# Fitting a minibinder to a peptidyl-prolyl isomerase

The surface this binder covers is an aromatic pocket bordered by loops, with several arginines around its rim. It belongs to a peptidyl-prolyl cis-trans isomerase from Pseudomonadota, and the binder is a 70-residue miniprotein. All structures and binding effects described here come from computational prediction, and none has been measured.

Target sequence: MINVKKLLSLALSGWLFLSMSAQATEEQATSHHTNAADVTTLEKIDTQVGTGEEADIGKTAKVHYTGWLYDAAAEGHKGRKFDSSYDRGSHFSFLLGAGRVIKGWDQGVMGMKVGGKRTLIIPSSMAYGSQGAGRVIPPNSALVFDVELVGLE

Starting binder sequence: MKISKEEYEKLNGGFPGYAKVYQDPDNPDVYYFFARIKLDDGKEYYLIAEEEYIDEDDYELLGARLIEIQ

Here is the predicted structure of the unmutated complex.
């Protein structure tokens, strides 16, 4: 069982303040500012509208995707690529609206039609927030995904 | 049930499928990843992984498990 209570107790004890100071110093030392704070809402950009069945709560969506860290200065805001189903050679499937994916996906894939392609620009609050995910996704990262809805079940 | 890194990487649907992730407060290089997946036997499992990161691109898998959901 994951001990989330340990994280909360450190925050309440003031240890988080010291960690925030060290984190701010490290961020300044690396000096790369992605402007992820500018992403405050989920943005959905249909690059191709599908002609098939519409994604809805309770259906299992089958997708291909590529994910990048958001970078305001990059073309399409696509910074460093961190993941792709194409690299694994298989589709990714998930039950829509069930919390089986990050929040930005449950909301962002909703309403796509099979055959469609959509770019999602996801604020950190609908992704991995202040924790990040491994060293791959830094704290407070907004994300960009290209998603193709291949099928529904 | 304990699984190998190779099995873990085949079952790992990618980052969007990790709906919950947290950093170990005592070891900031260690992260716990949680996914809920359905396997070919028609059953659902929690996939739980403990990863220790060496840098942005490299981690050691400290352990991974499948736990059947009833």
């Amino acid at each position: 069982m994951i001990n989330v209570k340990k994280l909360l107790s450190l925050a309440l004890s003031g240890w988080l303040f010291l960690s925030m100071s060290a984190q701010a110093t490290e961020e300044q030392a690396t000096s790369h500012h992605t402007n992820a704070a500018d992403v405050t809402t989920l943005e959905k950009i249909d690059t191709q509208v599908g002609t098939g069945e519409e994604a809805d709560i309770g259906k299992t969506a089958k997708v291909h995707y590529t994910g990048w860290l958001y970078d305001a200065a990059a073309e399409g805001h696509k910074g460093r690529k961190f993941d792709s189903s194409y690299d694994r050679g298989s589709h990714f499937s998930f039950l829509l609206g069930a919390g089986r994916v990050i929040k930005g996906w449950d909301q962002g894939v909703m309403g796509m039609k099979v055959g469609g392609k959509r770019t999602l620009i996801i604020p950190s609050s609908m992704a991995y927030g202040s924790q990040g995910a491994g060293r791959v996704i830094p704290p407070n990262s907004a994300l960009v995904f290209d998603v193709e809805l291949v099928g529904l079940e | 049930m304990k699984i190998s890194k190779e099995e873990y990487e085949k079952l790992n649907g990618g980052f969007p499928g990790y709906a919950k992730v947290y950093q170990d407060p005592d070891n900031p290089d260690v992260y716990y990843f949680f996914a809920r997946i359905k396997l070919d036997d028609g059953k659902e499992y929690y996939l739980i992984a403990e990863e220790e990161y060496i840098d942005e691109d490299d981690y050691e898998l400290l352990g991974a498990r499948l736990i059947e959901i009833q």

A binder loop lowers F15 and P16 into the pocket, among the target's Y65, F82, W105, Y128 and F145. The binder's strands cover two target loops, one carrying R100 and V101, the other running from Q131 to I137. Each mutant is built on the best design so far, the incumbent, and compared with it.

## The pocket and its flanking loops

What follows from D29->Q + Y31->N + Y53->E? The binder's D29 forms a salt bridge with target R135. Its Y31 lies against target A133 and G134, hydrogen bonding to the latter's backbone, and its Y53 covers target G134, R135 and V136.

The predicted effect is strongly negative, and the mutant cannot be placed reliably on the target. Removing aromatic surface along with a charge pair probably undermines the grip on this loop, though no single mutation can be blamed.

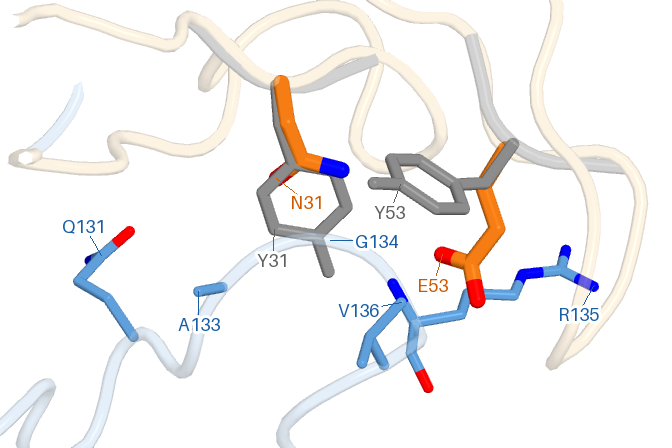
Y31->N and Y53->E are overlaid on the earlier pose near target A133 to V136, with old side chains gray, new ones orange and target residues blue. The close-ups each come from a single predicted structure, whose polar contacts are dashed; the text goes by what most predictions agree on, which may be fewer bonds.

How does the pocket loop respond to G14->P? The binder's G14 only grazes target Y65, D83 and R88.

The mutant is a far poorer predicted binder, with no dependable bound arrangement. Glycine allows backbone angles that proline forbids, so the mutation may distort the turn that presents the binder's F15 and P16.

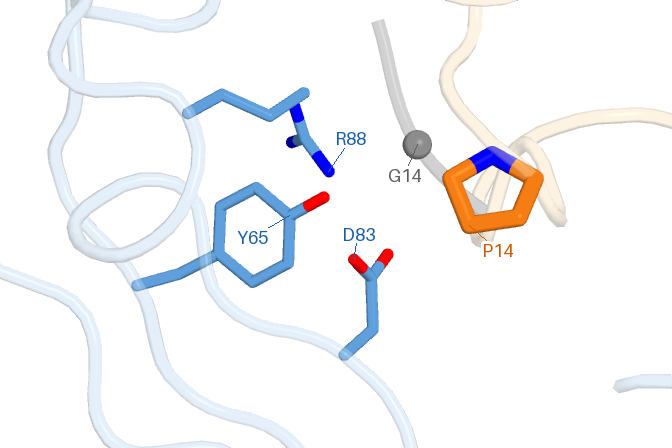
G14->P is laid onto the earlier pose beside target Y65, D83 and R88.

What does A19->I do on the first strand, where the binder's alanine rests against target R100 and V101?

The modelled interaction gets stronger, and this mutant becomes the incumbent. I19 meets the same target residues, and its branched side chain plausibly fills the space more fully. Elsewhere, binder Q23 loses its backbone hydrogen bond to target Q131, and binder Y31 loses its contact with target A133 and its hydrogen bond to G134.

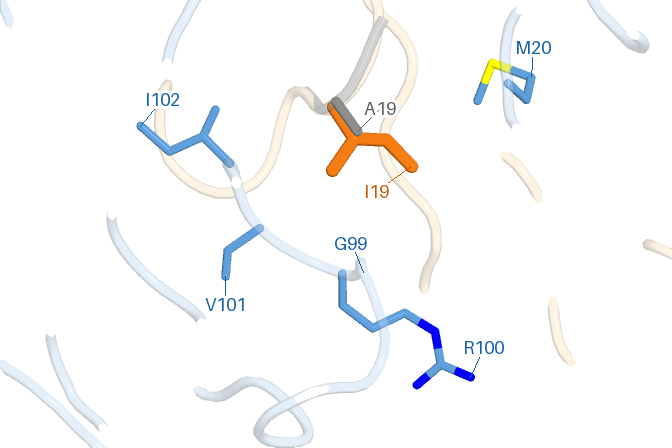
A19->I appears near target R100 and V101, with the old binder laid onto the new pose.

What about reshaping the loop with G14->P + P16->M + G17->A? The binder's P16 nestles against target Y65, W105 and F145 and shares a backbone hydrogen bond with I102. Binder G14 brushes target Y65 and D83, while G17 brushes target F92, R100 and V101.

The combination is predicted to destabilize the complex greatly, leaving no trustworthy pose. The proline at 14 could be sufficient cause, given its earlier result, so the other mutations cannot be judged separately.

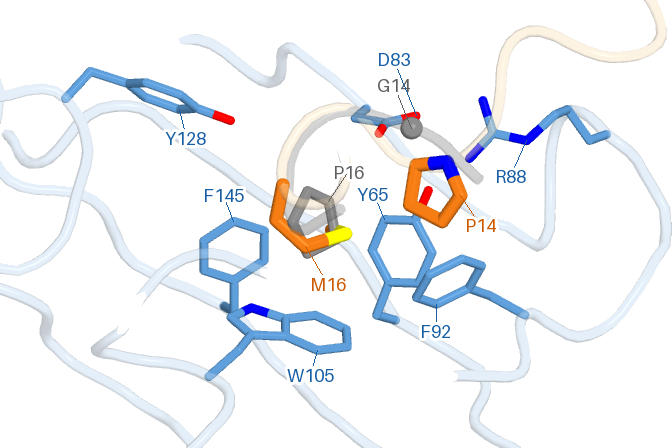
P16->M and G14->P are shown among target residues including Y65, W105 and F145.

How does I19->T + I54->E compare? The binder's I19 sits against target R100 and V101, while its I54 scarcely reaches target R135.

This pair outperforms the incumbent in silico, and both mutations are carried forward. T19 keeps the contact with V101, and E54 makes a backbone hydrogen bond to R135. Threonine retains isoleucine's branching in a more polar form, and glutamate may suit the positive surroundings, although no salt bridge appears. Either could account for the gain.

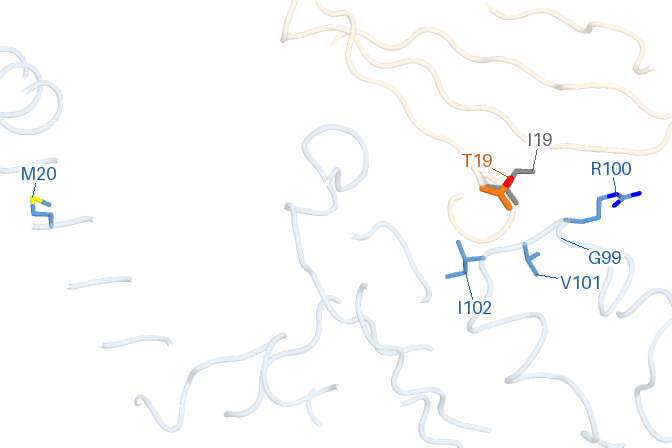
I19->T is shown beside the target stretch from G99 to I102.

## The pocket and its arginine rim

What comes of G17->F + R36->E + D57->W? The binder's G17 lightly touches target F92, R100 and V101. Its R36 lies against target R100 despite their like charges, and its D57 forms a salt bridge with target R80.

The modelled interaction gets much weaker. F17 contacts F92, E36 hardly reaches R100, and W57 leans on R80 without the salt bridge, while binder E56 gains contact with target R135. Crowding in the loop or the lost charge pair may outweigh the new contacts.

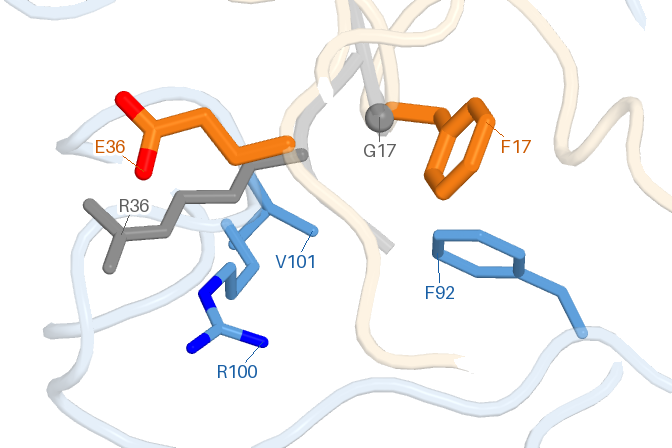
G17->F and R36->E are shown with target F92, R100 and V101.

How does G14->P + P16->M fare with the binder's G17 left in place? G14 skims target Y65, D83 and R88, and P16 still sits against target Y65, W105 and F145, its backbone bonded to I102.

The mutant underperforms badly in silico, and its placement is uncertain. Keeping G17 is therefore not enough to rescue this pair. Every mutant carrying proline at 14 has behaved this way, which suggests a problem of backbone shape.

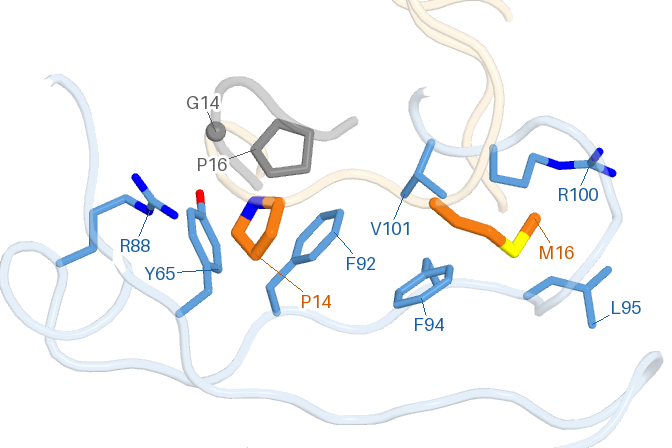
P16->M and G14->P are overlaid on the earlier pose near target Y65, R88 and F92.

What is the effect of G13->I + Y31->W + Y32->Q? The backbone of binder G13 hydrogen bonds to target Y65 and R88. Binder Y31 now rests on target G134 and R135, and Y32 has no consistent target partner.

The result is a better predicted binder, and all three mutations pass into the incumbent. W31 spreads across target Q131, G132, A133 and G134, while I13 and Q32 make no lasting contact. Binder N12 gains hydrogen bonds to target R88, S90 and the backbone of H91. A broad indole should suit the exposed backbone of a glycine-rich loop, but the new N12 bonds could matter as much.

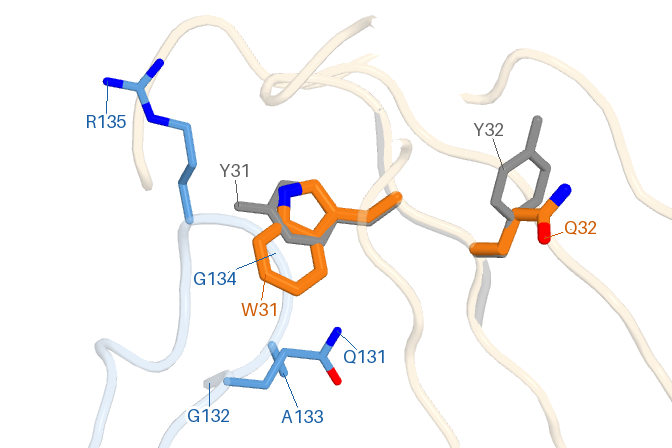
Y31->W and Y32->Q appear with target Q131 to R135, the old binder laid onto the new pose.

What does a lone charge reversal, R36->D, produce? The binder's R36 lies against target R100, with positive charge close to positive charge.

The predicted effect is negative. D36 still touches R100 but forms no salt bridge. Aspartate may be too short to pair well here, and the long arginine may offer useful contact surface. Opposite charges need suitable geometry as well as proximity.

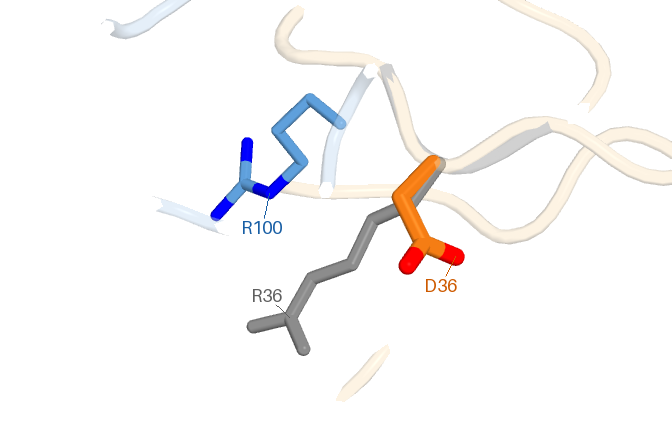
R36->D is shown next to target R100.

With the binder's G14 intact, what happens with P16->L + D29->E + F33->Y? Its P16 occupies the pocket at target Y65, W105 and F145, its D29 pairs with target R135, and its F33 touches target A133.

This is a much poorer predicted binder, for which no reliable pose emerges. A pocket that handles proline may prefer that compact ring to leucine, but the accompanying mutations keep this an inference.

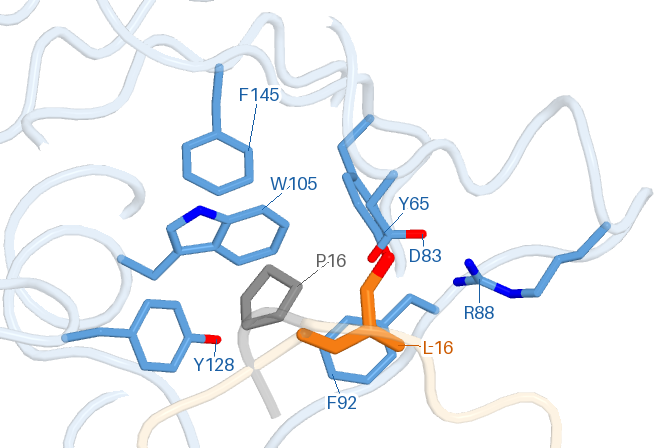
P16->L is shown among target residues including Y65, W105 and F145.

## The binder's sheet and adjoining loops

Where does Y53->M lead? The binder's tyrosine, on the third strand, covers target G134, R135 and V136.

The modelled interaction gets weaker. M53 reaches the same residues and adds a backbone hydrogen bond to R135, and binder F15 gains one to target Y65. However, binder T19 loses contact with target R100, and W31 with target G132. The flat ring may seat the sheet better than flexible methionine does.

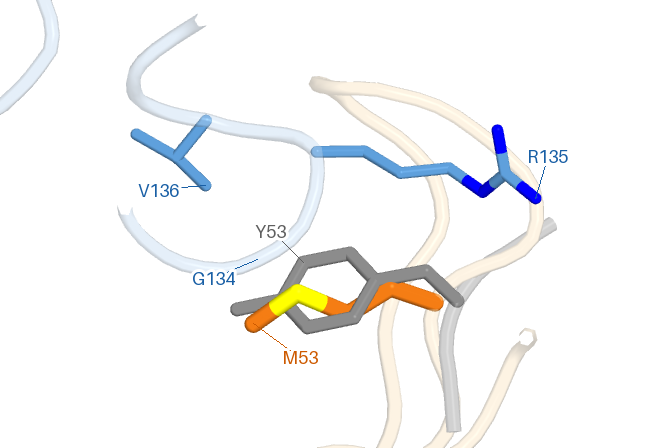
Y53->M is shown against target G134, R135 and V136.

What changes when Y18->F removes a hydroxyl? The binder's Y18 hydrogen bonds through its backbone to target Y128.

The predicted effect is about neutral, so the incumbent keeps Y18. F18 makes the same bond, which probably explains the tolerance, since a backbone interaction has no direct need for the hydroxyl.

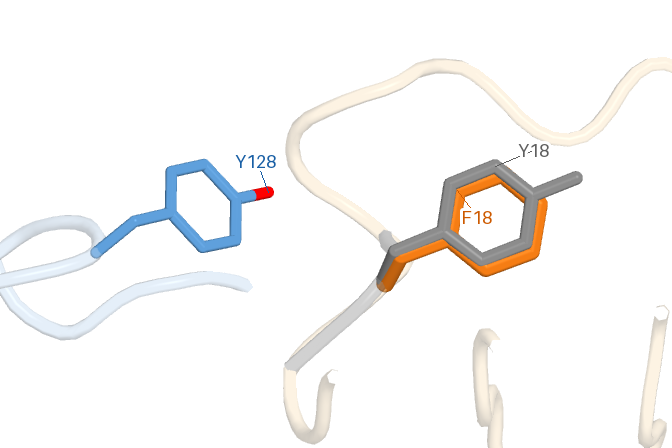
Y18->F is shown beside target Y128.

How does the first strand take T19->Q + Q23->E? In the incumbent, binder T19 contacts both R100 and V101 of the target, while Q23 only just reaches target Q131.

The pair is predicted to destabilize the complex severely. Q19 touches R100 and hydrogen bonds to its backbone but leaves V101, and E23 remains marginal at Q131. Losing the nonpolar contact with valine is a plausible cause, although the new charge at 23 may contribute.

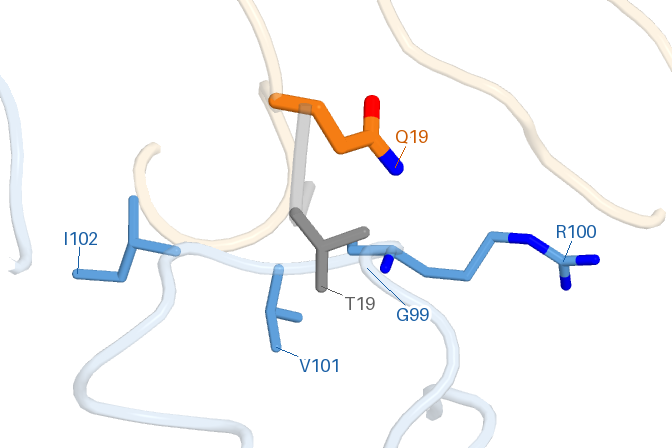
T19->Q is shown with target G99, R100, V101 and I102.

And F33->V, on the second strand? The binder's phenylalanine rests on the small side chain of target A133.

The mutant underperforms by a wide margin in silico. V33 has no sustained contact with the target, although binder N12 gains packing against target R88. Valine is hydrophobic too, but it seems too short to span the gap that the ring fills.

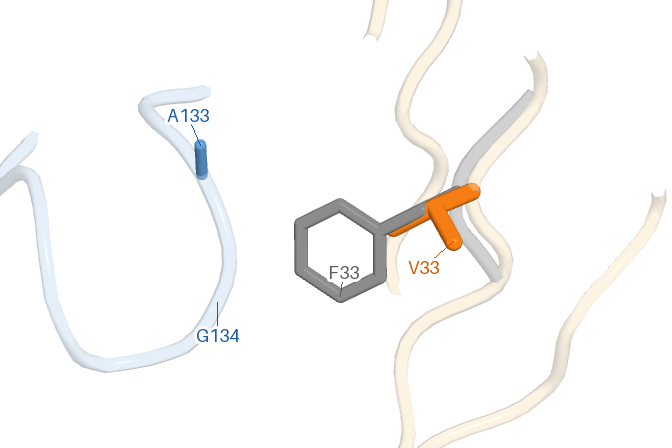
F33->V is shown near target A133 and G134.

What does W31->Q bring? The binder's indole lies along the target loop from Q131 to G134.

The modelled interaction gets far weaker. Q31 hydrogen bonds to the backbone of G134, but the broad packing disappears. This mutation isolates position 31 and suggests that covering the loop is worth more than the polar bond that replaces it.

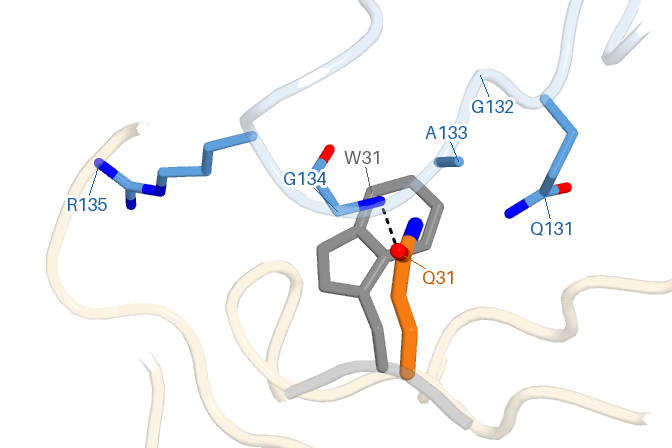
W31->Q is shown along target Q131 to R135.

What results from E56->Q + D57->Y? Both binder acids form salt bridges with target R80, and E56 also lies against it.

Predicted binding is essentially unchanged, and the incumbent stays. Q56 and Y57 both touch R80, Y57 also reaches target K5 and L8, and binder F15 gains a backbone hydrogen bond to target Y65. These contacts may offset the lost salt bridges, or the bridges may contribute little at this edge.

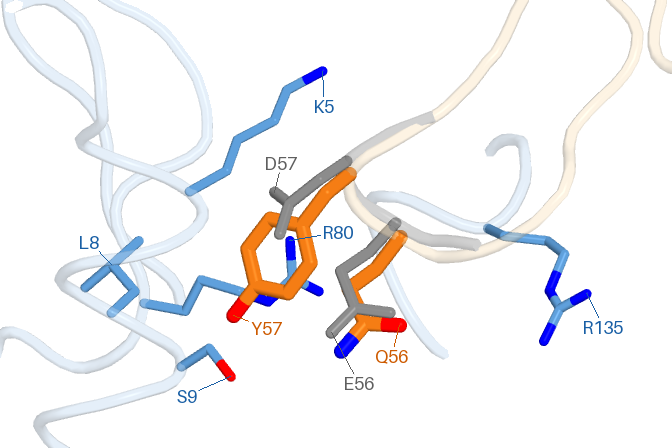
E56->Q and D57->Y appear near target K5, L8 and R80, with the old binder laid onto the new pose.

What if T19->A + W31->Y restores two starting residues? The binder's T19 meets target R100 and V101, and its W31 spans target Q131 to G134.

The mutant is a poorer predicted binder. A19 retains only V101, and Y31 only A133 and G134. Binder N12 gains packing on target R88 but loses its bond to H91, while binder Q23 regains its backbone bond to target Q131. Reduced coverage by the smaller side chains is the likely cost, though their shares cannot be separated.

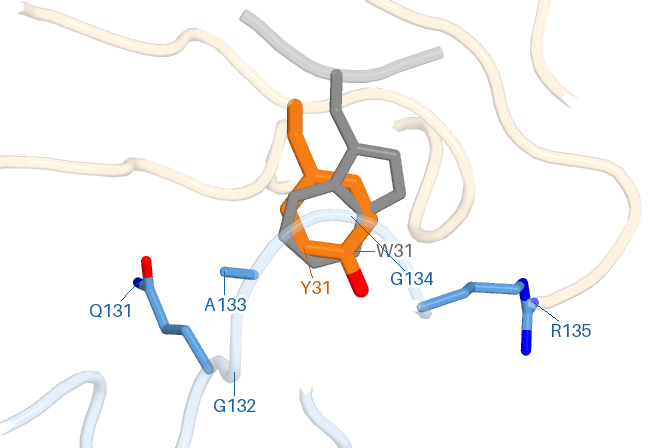
W31->Y is shown along target Q131 to R135.

## The whole interface

The best design overall carries G13->I + A19->T + Y31->W + Y32->Q + I54->E. It is a far better predicted binder than the starting design, and its interface is modelled with confidence.

Final binder sequence: MKISKEEYEKLNIGFPGYTKVYQDPDNPDVWQFFARIKLDDGKEYYLIAEEEYEDEDDYELLGARLIEIQ

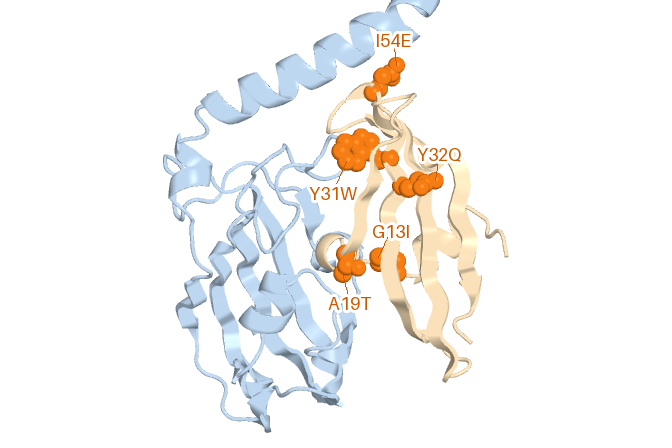
The final complex is shown with the target pale blue, the binder pale orange and side chains that differ from the start as orange spheres.

The predictions favor a binder loop that keeps F15 and P16 in the aromatic pocket, flanked by glycines at 14 and 17, with backbone hydrogen bonds to target D83, I102 and Y128. F15 is never varied, so its role is inferred from its contacts, as is that of the polar N12 nearby.

Against the target loop from Q131 to V136, they favor broad aromatic side chains on the binder: tryptophan at 31, phenylalanine at 33 and tyrosine at 53. Binder position 19 appears to suit a branched residue, threonine or isoleucine, that reaches target V101, and position 36 does better with arginine than aspartate. Binder D29 and E44 pair with target R135 and R100 respectively, though neither is tested alone.

Position 18 tolerates phenylalanine, and 56 and 57 together tolerate glutamine and tyrosine. The predictions argue against proline at 14, against the tested combinations that replace P16, and against giving up close packing merely to gain a hydrogen bond or an opposite charge.